Designing a minibinder for a Mucilaginibacter response regulator

The target is a response regulator from an unclassified Mucilaginibacter, possibly just one domain of the protein.

Target sequence: MALSLIVIDESQLDCFIAQKIIQFAYADSTVKLHNNALTAFEAIRDGNTGLALPAVIFLDLQMPIMNGFEFLEAYERLPDEITDQYRIFILSSTLNKNDISRGRTYRTVLGVVEKPLTKEKLEDVFHKYSIG

The binding site combines a helical surface (Q12, L13, D14, F16, I17, K20, I21, Q23 and F24) with loop residues S11, S93 and K115 through T118. The binder is an 83-residue miniprotein that meets it with helices 1 and 2.

Starting binder: LKMSKSEKERIKEAIKLINAMFKDAKNSEDASEEIKELEKLLKLLGKALSKYFKSEDDFDDYFENIFKNFEDGHDFEIDFDLI

This is the structural model for those sequences.
């Protein structure tokens, strides 16, 4: 079964790294990249991600215009029929105690991972949550 | 401008990916797609690194031999102490 993944990160380099790590670890995966949290939110809301569901989301917190917490606020207002289709991991270059604690308050967030995404980190997180 | 420890780690991961992708391309009969993706990663890496140089000329001077060696089949390597 092919994994469906979304990476939401304003950094094109970080998106590309994540995509390649995911594809290296899971060759049959389909990865969609969004450099803008709003476009990702709209695709999810409207059912236009181009992905087979369920899907995994790697979400950066520090983004211009709509940051990762603002994304989560909007996302959690969506119907359960939508939010049940996604499993969200926060992927951030800086994980201070306040950001970790705040991220954990969102019922839809499964975990928090520090950048860079590596094959080891990806496999550890997916094994913990029985993904892939 | 100094490169943070976190940014160094992200750039090191990009370098590992560049070298892994290059190795795969060398072992492939038709590597045209792998080469396109490798060029994209190199471009993105260069963009991320350019801000740590005083000018484009300094950036070009530092990377000229690295890119030539990489095109000749050597591993892509960066000495962060020289940036």
């Amino acid at each position: 079964m092919a994994l469906s993944l979304i990476v939401i990160d304003e950094s094109q380099l970080d998106c590309f790294i994540a995509q390649k790590i995911i594809q290296f670890a899971y060759a049959d995966s389909t990865v969609k990249l969004h450099n803008n949290a709003l476009t990702a939110f709209e695709a999810i809301r409207d059912g236009n991600t181009g992905l087979a569901l369920p899907a995994v989301i790697f979400l950066d917190l520090q983004m211009p215009i709509m940051n990762g917490f603002e994304f989560l606020e909007a996302y959690e207002r969506l119907p359960d029929e939508i939010t049940d289709q996604y499993r969200i991991f926060i992927l951030s270059s800086t994980l201070n105690k306040n950001d970790i604690s705040r991220g954990r308050t969102y019922r839809t967030v499964l975990g928090v991972v520090e950048k860079p995404l590596t094959k080891e980190k990806l496999e550890d997180v997916f094994h913990k949550y029985s993904i892939g | 401008l100094k490169m943070s420890k976190s940014e160094k780690e992200r750039i090191k991961e990009a370098i590992k990916l560049i070298n892994a992708m290059f190795k795969d391309a060398k072992n492939s009969e038709d590597a045209s797609e792998e080469i396109k993706e490798l060029e994209k990663l190199l471009k993105l890496l260069g963009k991320a690194l350019s801000k740590y140089f005083k000018s484009e000329d300094d950036f070009d001077d530092y990377f000229e031999n690295i890119f030539k060696n990489f095109e000749d089949g050597h591993d892509f390597e960066i000495d962060f102490d020289l940036i």

All structures and outcomes here come from computational predictions of the interface, not from measurements. Every mutation is in the binder, and each mutant is compared with the baseline, meaning the best design up to that point.

What happens with E9→M/L17→Y/K40→E? In helix 1, E9 rests on target P116 and L17 on target I17 and K20. In helix 2, K40 lies against target F16.

Result: The mutant ranks lower, and no reliable binding arrangement emerges. Tyrosine may be too bulky for its spot, but any of the three mutations could be responsible.

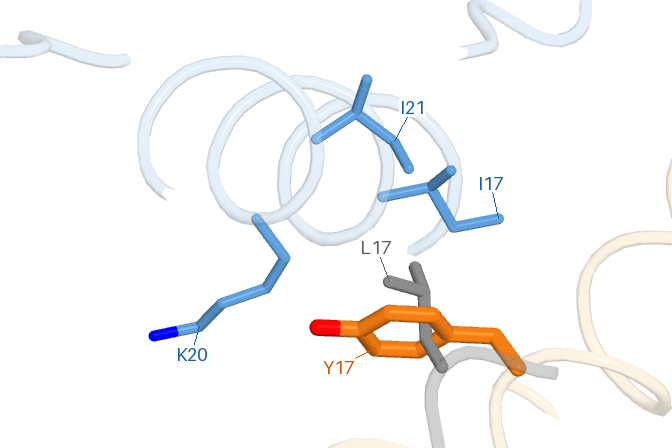
L17→Y near target I17, K20 and I21, with the old side chain in gray, the new one in orange and target residues in blue. Dashes in these pictures mark polar contacts in a single prediction; the discussion ignores those that don't recur across predictions.

How does A20→R fare? This helix 1 alanine has no consistent contact with the target.

Result: It comes out far ahead in the prediction and becomes the baseline. The arginine lies against target F24, and binder M21 gains a contact with target K20. The long side chain probably covers an aromatic ring that alanine cannot reach.

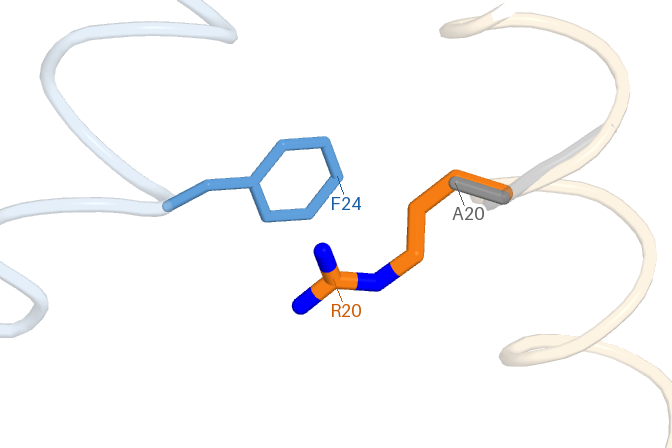
A20→R beside target F24.

What about R10→L/L17→R/A48→W? Binder R10 forms a salt bridge with target D14, and L17 now contacts target I17, K20, I21 and F24. A48, in helix 2, only grazes target L13.

Result: This mutant ranks far lower, with no dependable placement on the target. Losing a salt bridge, putting a charge among nonpolar side chains and adding a large ring are all plausible causes.

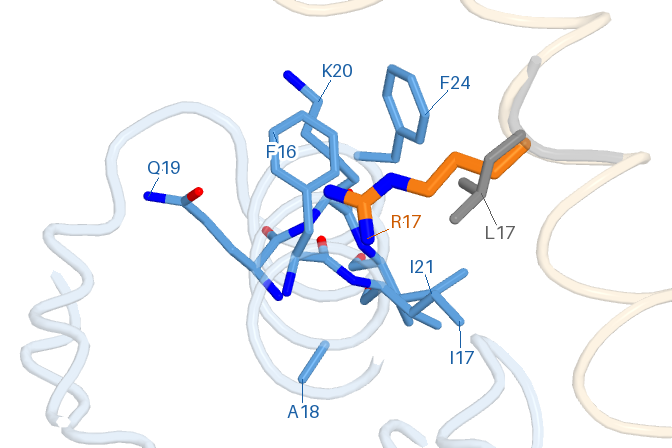
L17→R overlaid on the baseline's pose, near target F16, I17, K20, I21 and F24.

What does L17→I do? The leucine sits among target I17, K20, I21 and F24, and isoleucine is the same size but branches closer to the backbone.

Result: The mutant comes out ahead in the prediction and is carried forward. Isoleucine keeps all of those neighbors, while binder E13 gains a contact with target I21. Its shape may simply fit this largely hydrophobic patch better.

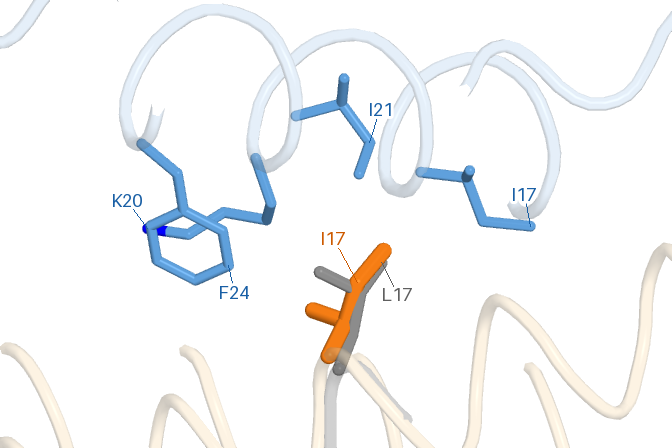
L17→I among target I17, K20, I21 and F24.

Where does R20→M/L41→I/L45→V land? Binder R20 covers target F24. In helix 2, L41 contacts target F16 and L45 brushes target L13.

Result: It ranks about level, so the baseline stays. Each new residue keeps its predecessor's contact. Binder S6 gains a hydrogen bond to the backbone of target S93, while binder R10 trades its hydrogen bond with target S11 for contacts with K115 and P116. That methionine can stand in at position 20 suggests that reach matters more than charge, though the other mutations could mask a difference.

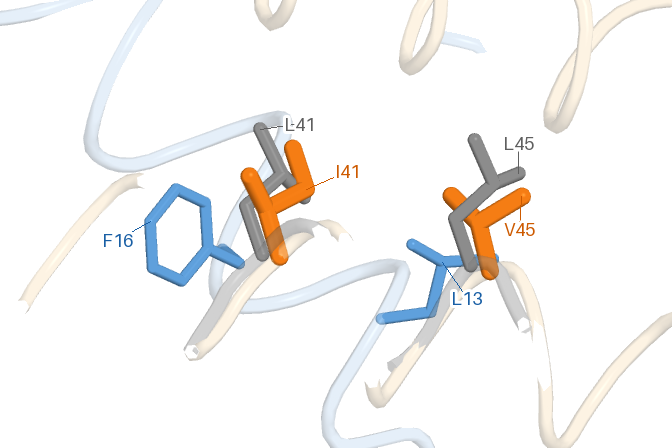
L41→I and L45→V near target L13 and F16.

How does R20→A/L41→I/L44→E compare? Binder R20 and L41 contact target F24 and F16 respectively, and L44, in helix 2, nestles against target Q12, L13 and F16.

Result: It falls far behind in the prediction, without a trustworthy complex. L41→I was tolerated in the previous combination, so suspicion falls on undoing the helpful arginine and on placing a carboxylate against nonpolar side chains.

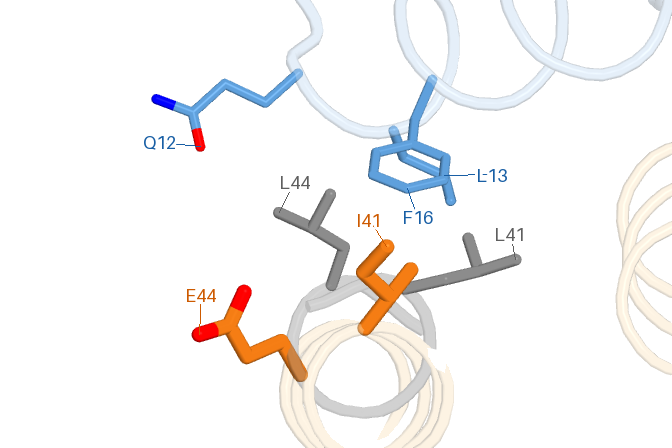
L44→E and L41→I overlaid on the baseline's pose, near target Q12, L13 and F16.

What follows from S6→L/E13→V/M21→L, all in helix 1? S6 lightly touches target S93, E13 lies against target I21, P116 and T118, and M21 contacts target F16 and K20.

Result: The mutant ranks higher and becomes the baseline. L6 settles against target S93, V13 retains target I21 and P116, and L21 switches to target F24. Binder E37 also gains close contacts with target F16 and K20. Valine plausibly suits its nonpolar neighbors better than glutamate does, but the credit belongs to the three mutations together.

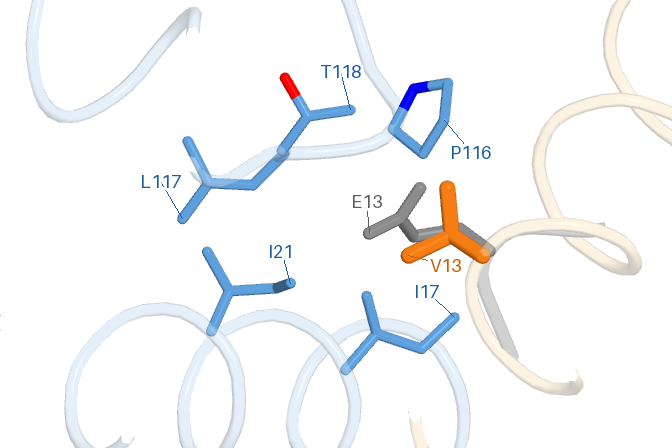
E13→V near target I17, I21, P116 and T118.

Does E34→L change anything? This helix 2 glutamate makes no lasting contact with the target.

Result: The ranking is essentially unchanged, and the baseline stands. Leucine finds no partner either, so its hydrophobic surface apparently goes unused.

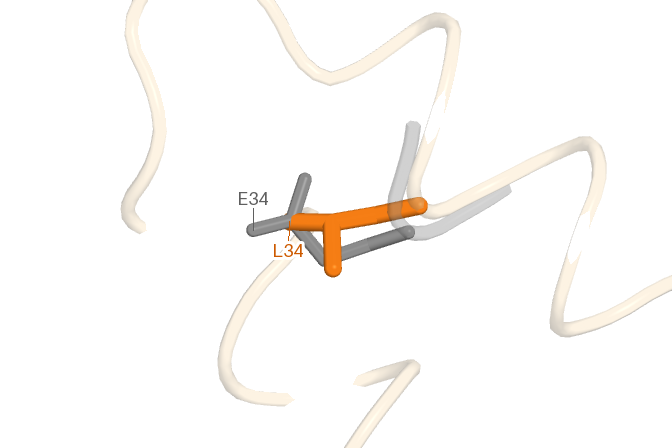
E34→L, with no target residue close enough to be drawn.

What is the effect of E9→K/E37→L/L44→F? Binder E9 rests on target P116. E37, in helix 2, contacts target F16 and forms a salt bridge with target K20, while L44 meets target Q12, L13 and F16.

Result: This mutant comes out far behind in the prediction, and its position on the target is uncertain. Leucine cannot make the salt bridge, although the charge reversal or the larger ring could also contribute.

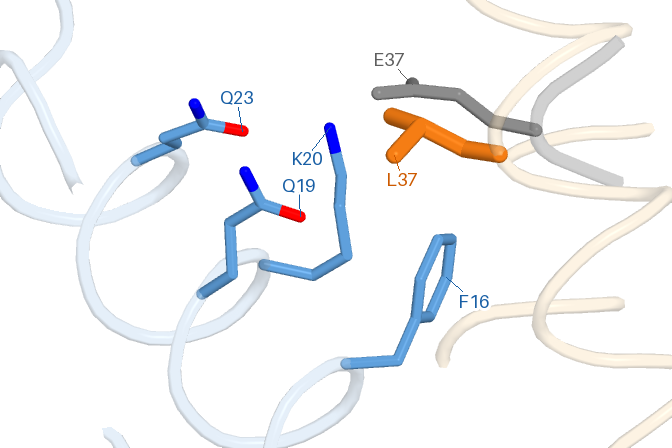
E37→L overlaid on the baseline's pose, near target F16, Q19, K20 and Q23.

How about K54→E? The lysine sits in a binder loop and has no regular contact with the target.

Result: The two designs rank about the same, and the mutation is not kept. Glutamate also stays clear of the target, which probably explains why the reversed charge matters so little.

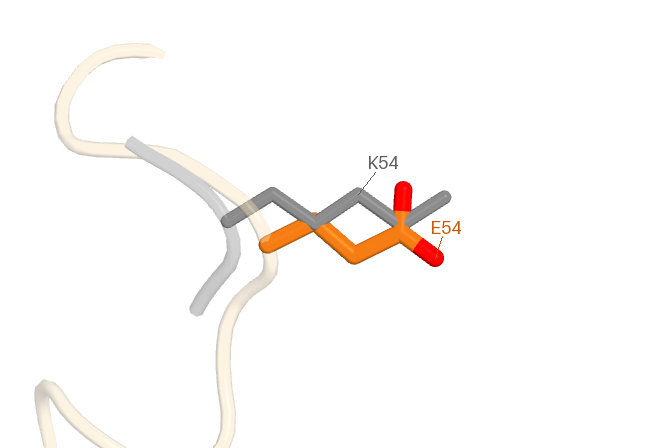
K54→E, with no target residue near enough to show.

What does A14→L bring? This small helix 1 residue sits against target I17.

Result: The mutant ranks far lower. Leucine touches target L13 as well as I17, but contacts around it shift. Binder R10 loses its hydrogen bond to target S11 and comes close to the like-charged target K115. Binder E37 loses target F16, and binder L44 loses target Q12. The larger side chain seems to wedge the binder out of its previous fit.

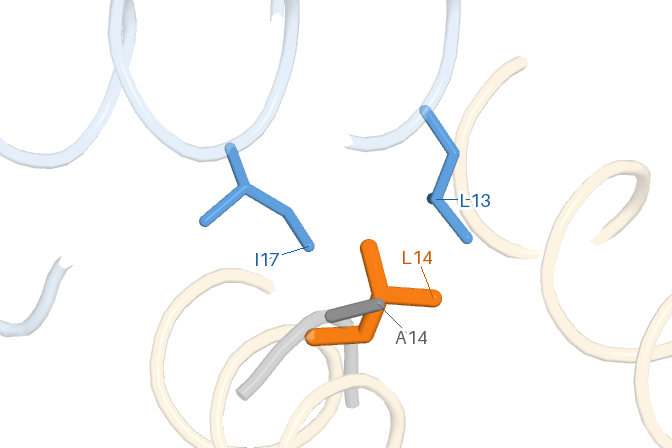
A14→L beside target L13 and I17.

How does K16→E/I35→Q/N69→K perform? These residues lie in helices 1, 2 and 3 respectively, and none consistently touches the target.

Result: It comes out roughly even in the prediction, leaving the baseline in place. The replacements also remain outside the interface, the likely reason they make little difference.

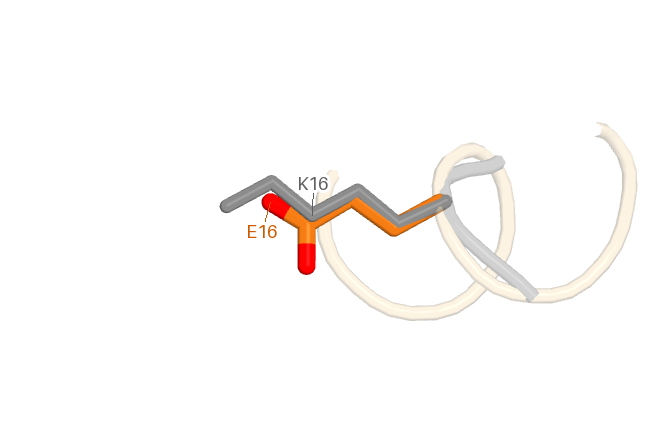
K16→E, with no target residue within drawing range.

What happens with I17→A/R20→F/L41→F? Binder I17 contacts target I17, K20, I21 and F24, while binder R20 lies on target F24 and L41 on target F16.

Result: The prediction puts it far behind. Alanine only skims target K20. Binder F20 keeps target F24, and binder F41 spreads across target L13, F16, I17 and K20. Meanwhile binder L21 loses target F24, and binder E37 no longer lies snugly against target F16 and K20. A hollow at position 17 and crowding from the new rings could both be at work.

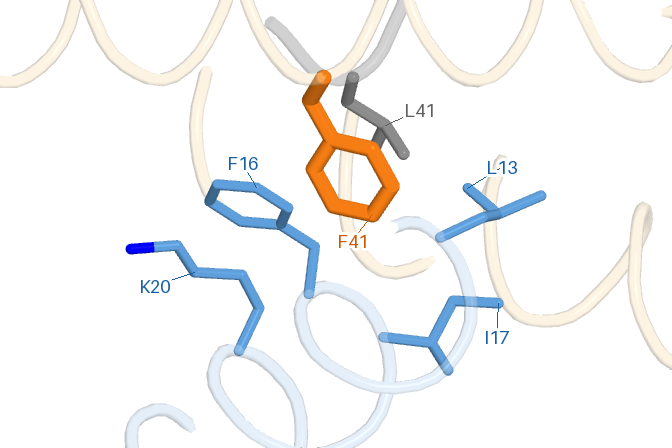
L41→F near target L13, F16, I17 and K20.

Where does L41→Q rank? The mutation puts a polar side chain of similar size where leucine meets target F16.

Result: It ranks far lower. Glutamine still touches target F16, and binder I17, I18 and L21 now do too. However, binder R10 loses target L13, V13 loses target I21, and E37 loses target F16. The polar amide probably suits this hydrophobic spot poorly and unsettles the surrounding fit.

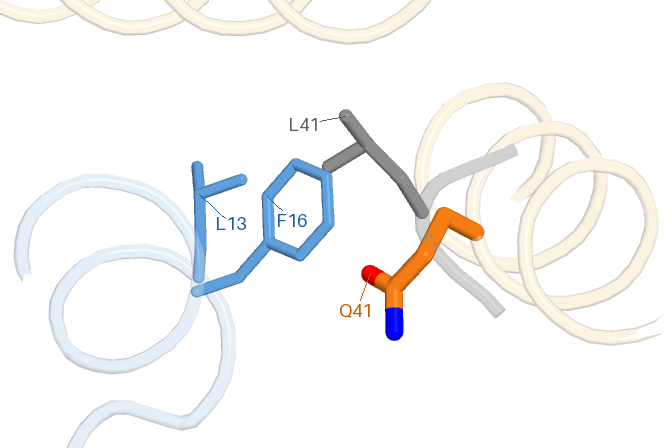
L41→Q beside target L13 and F16.

What does D24→E do? This helix 1 aspartate makes only glancing contact with target F24.

Result: The mutant ranks alongside the baseline and is not adopted. Glutamate is one carbon longer but just as marginal a neighbor of target F24, so the extra reach appears to add nothing.

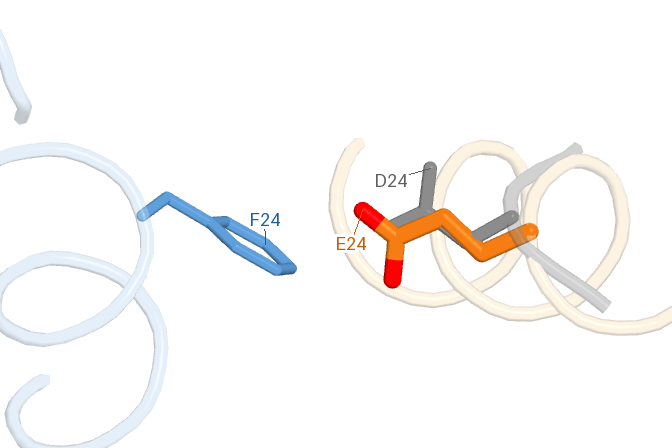
D24→E near target F24.

How does E64→G turn out? The glutamate lies in helix 3, with no persistent target contact.

Result: The prediction shows little difference, so the baseline remains. Glycine makes no contact either. It often destabilizes helices, a cost that an assessment of the interface may miss.

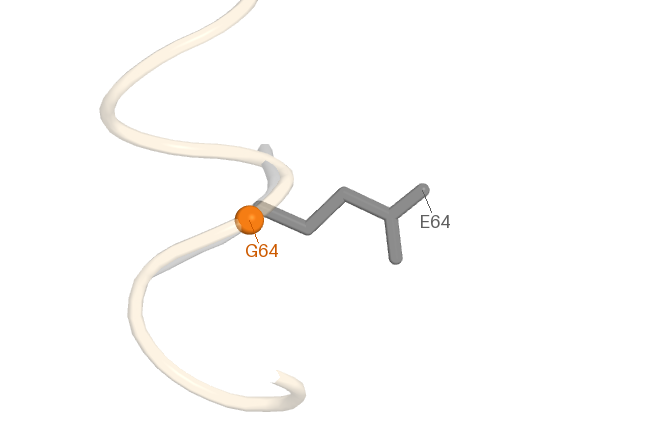
E64→G, with no target residue close enough to appear.

What comes of A14→G/R20→Q/L44→N? Binder A14 touches target I17, R20 covers target F24, and L44 contacts target Q12, L13 and F16.

Result: This mutant ranks far lower and yields no credible bound structure. All three replacements offer less nonpolar surface, which may explain the drop, but their individual effects cannot be separated.

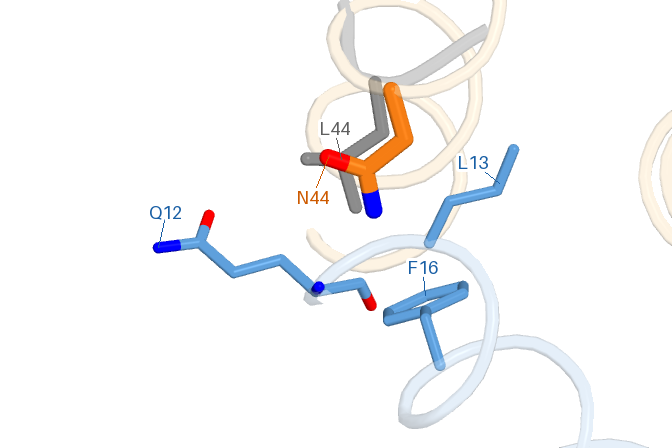
L44→N overlaid on the baseline's pose, near target Q12, L13 and F16.

What is the effect of E37→I? The glutamate lies against target F16 and K20 and pairs its charge with that lysine.

Result: The mutant lands far behind in the prediction, with no convincing binding position. This single mutation shows that the position matters. Both hydrophobic replacements tried here remove the salt bridge to target K20, making its loss a likely cause.

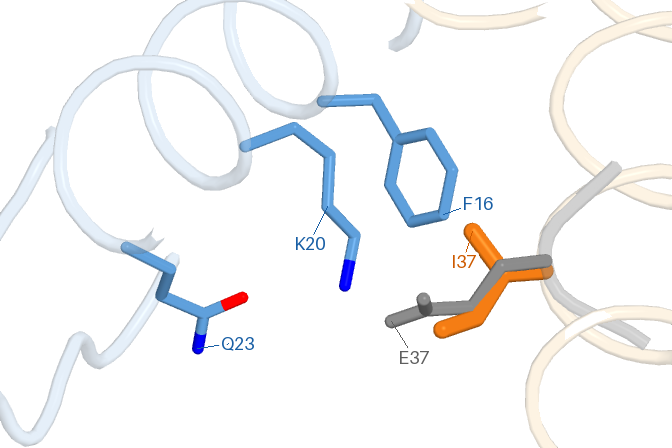
E37→I near target F16, K20 and Q23.

The best design overall carries S6→L/E13→V/L17→I/A20→R/M21→L, all in helix 1. It ranks far higher than the starting binder, and its interface is predicted with confidence.

Final binder: LKMSKLEKERIKVAIKIINRLFKDAKNSEDASEEIKELEKLLKLLGKALSKYFKSEDDFDDYFENIFKNFEDGHDFEIDFDLI

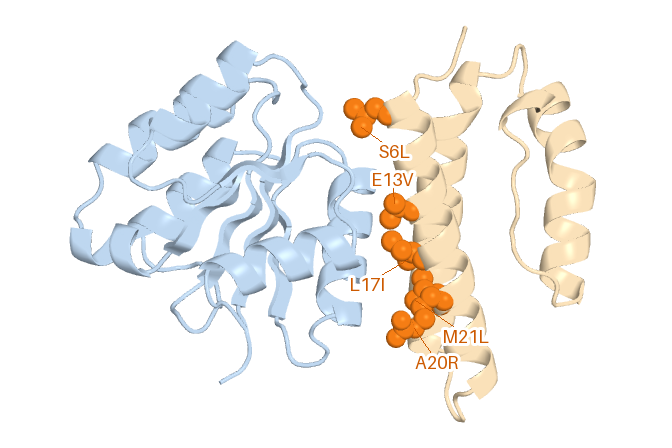
The final complex, with the target in pale blue, the binder in pale orange and side chains that differ from the start as orange spheres.

What does this target want from a binder? The predictions favor a closely fitted hydrophobic face. On binder helix 1, that means isoleucine at 17 against target I17, K20, I21 and F24, a small alanine at 14, and a long side chain at 20 to cover target F24. Arginine works there, and methionine may too. Binder L6, V13 and L21 are favored as a set. On helix 2, the predictions favor an aliphatic residue at 41 against target F16. Leucine at 44 is worth keeping, though it was only changed alongside other residues.

Two salt bridges accompany this face: binder E37 with target K20, and binder R10 with target D14. The evidence for E37 is more direct, since R10 was never changed alone.

The predictions argue against bulk at binder position 14, a polar side chain at 41 and a hydrophobic replacement at 37. Less directly, they discourage tiny, aromatic or charged residues at 17 and polar or bulky ones at 44. The changes tried at the fringe of the interface or outside it, at binder positions 16, 24, 34, 35, 54, 64 and 69, offer no clear predicted gain.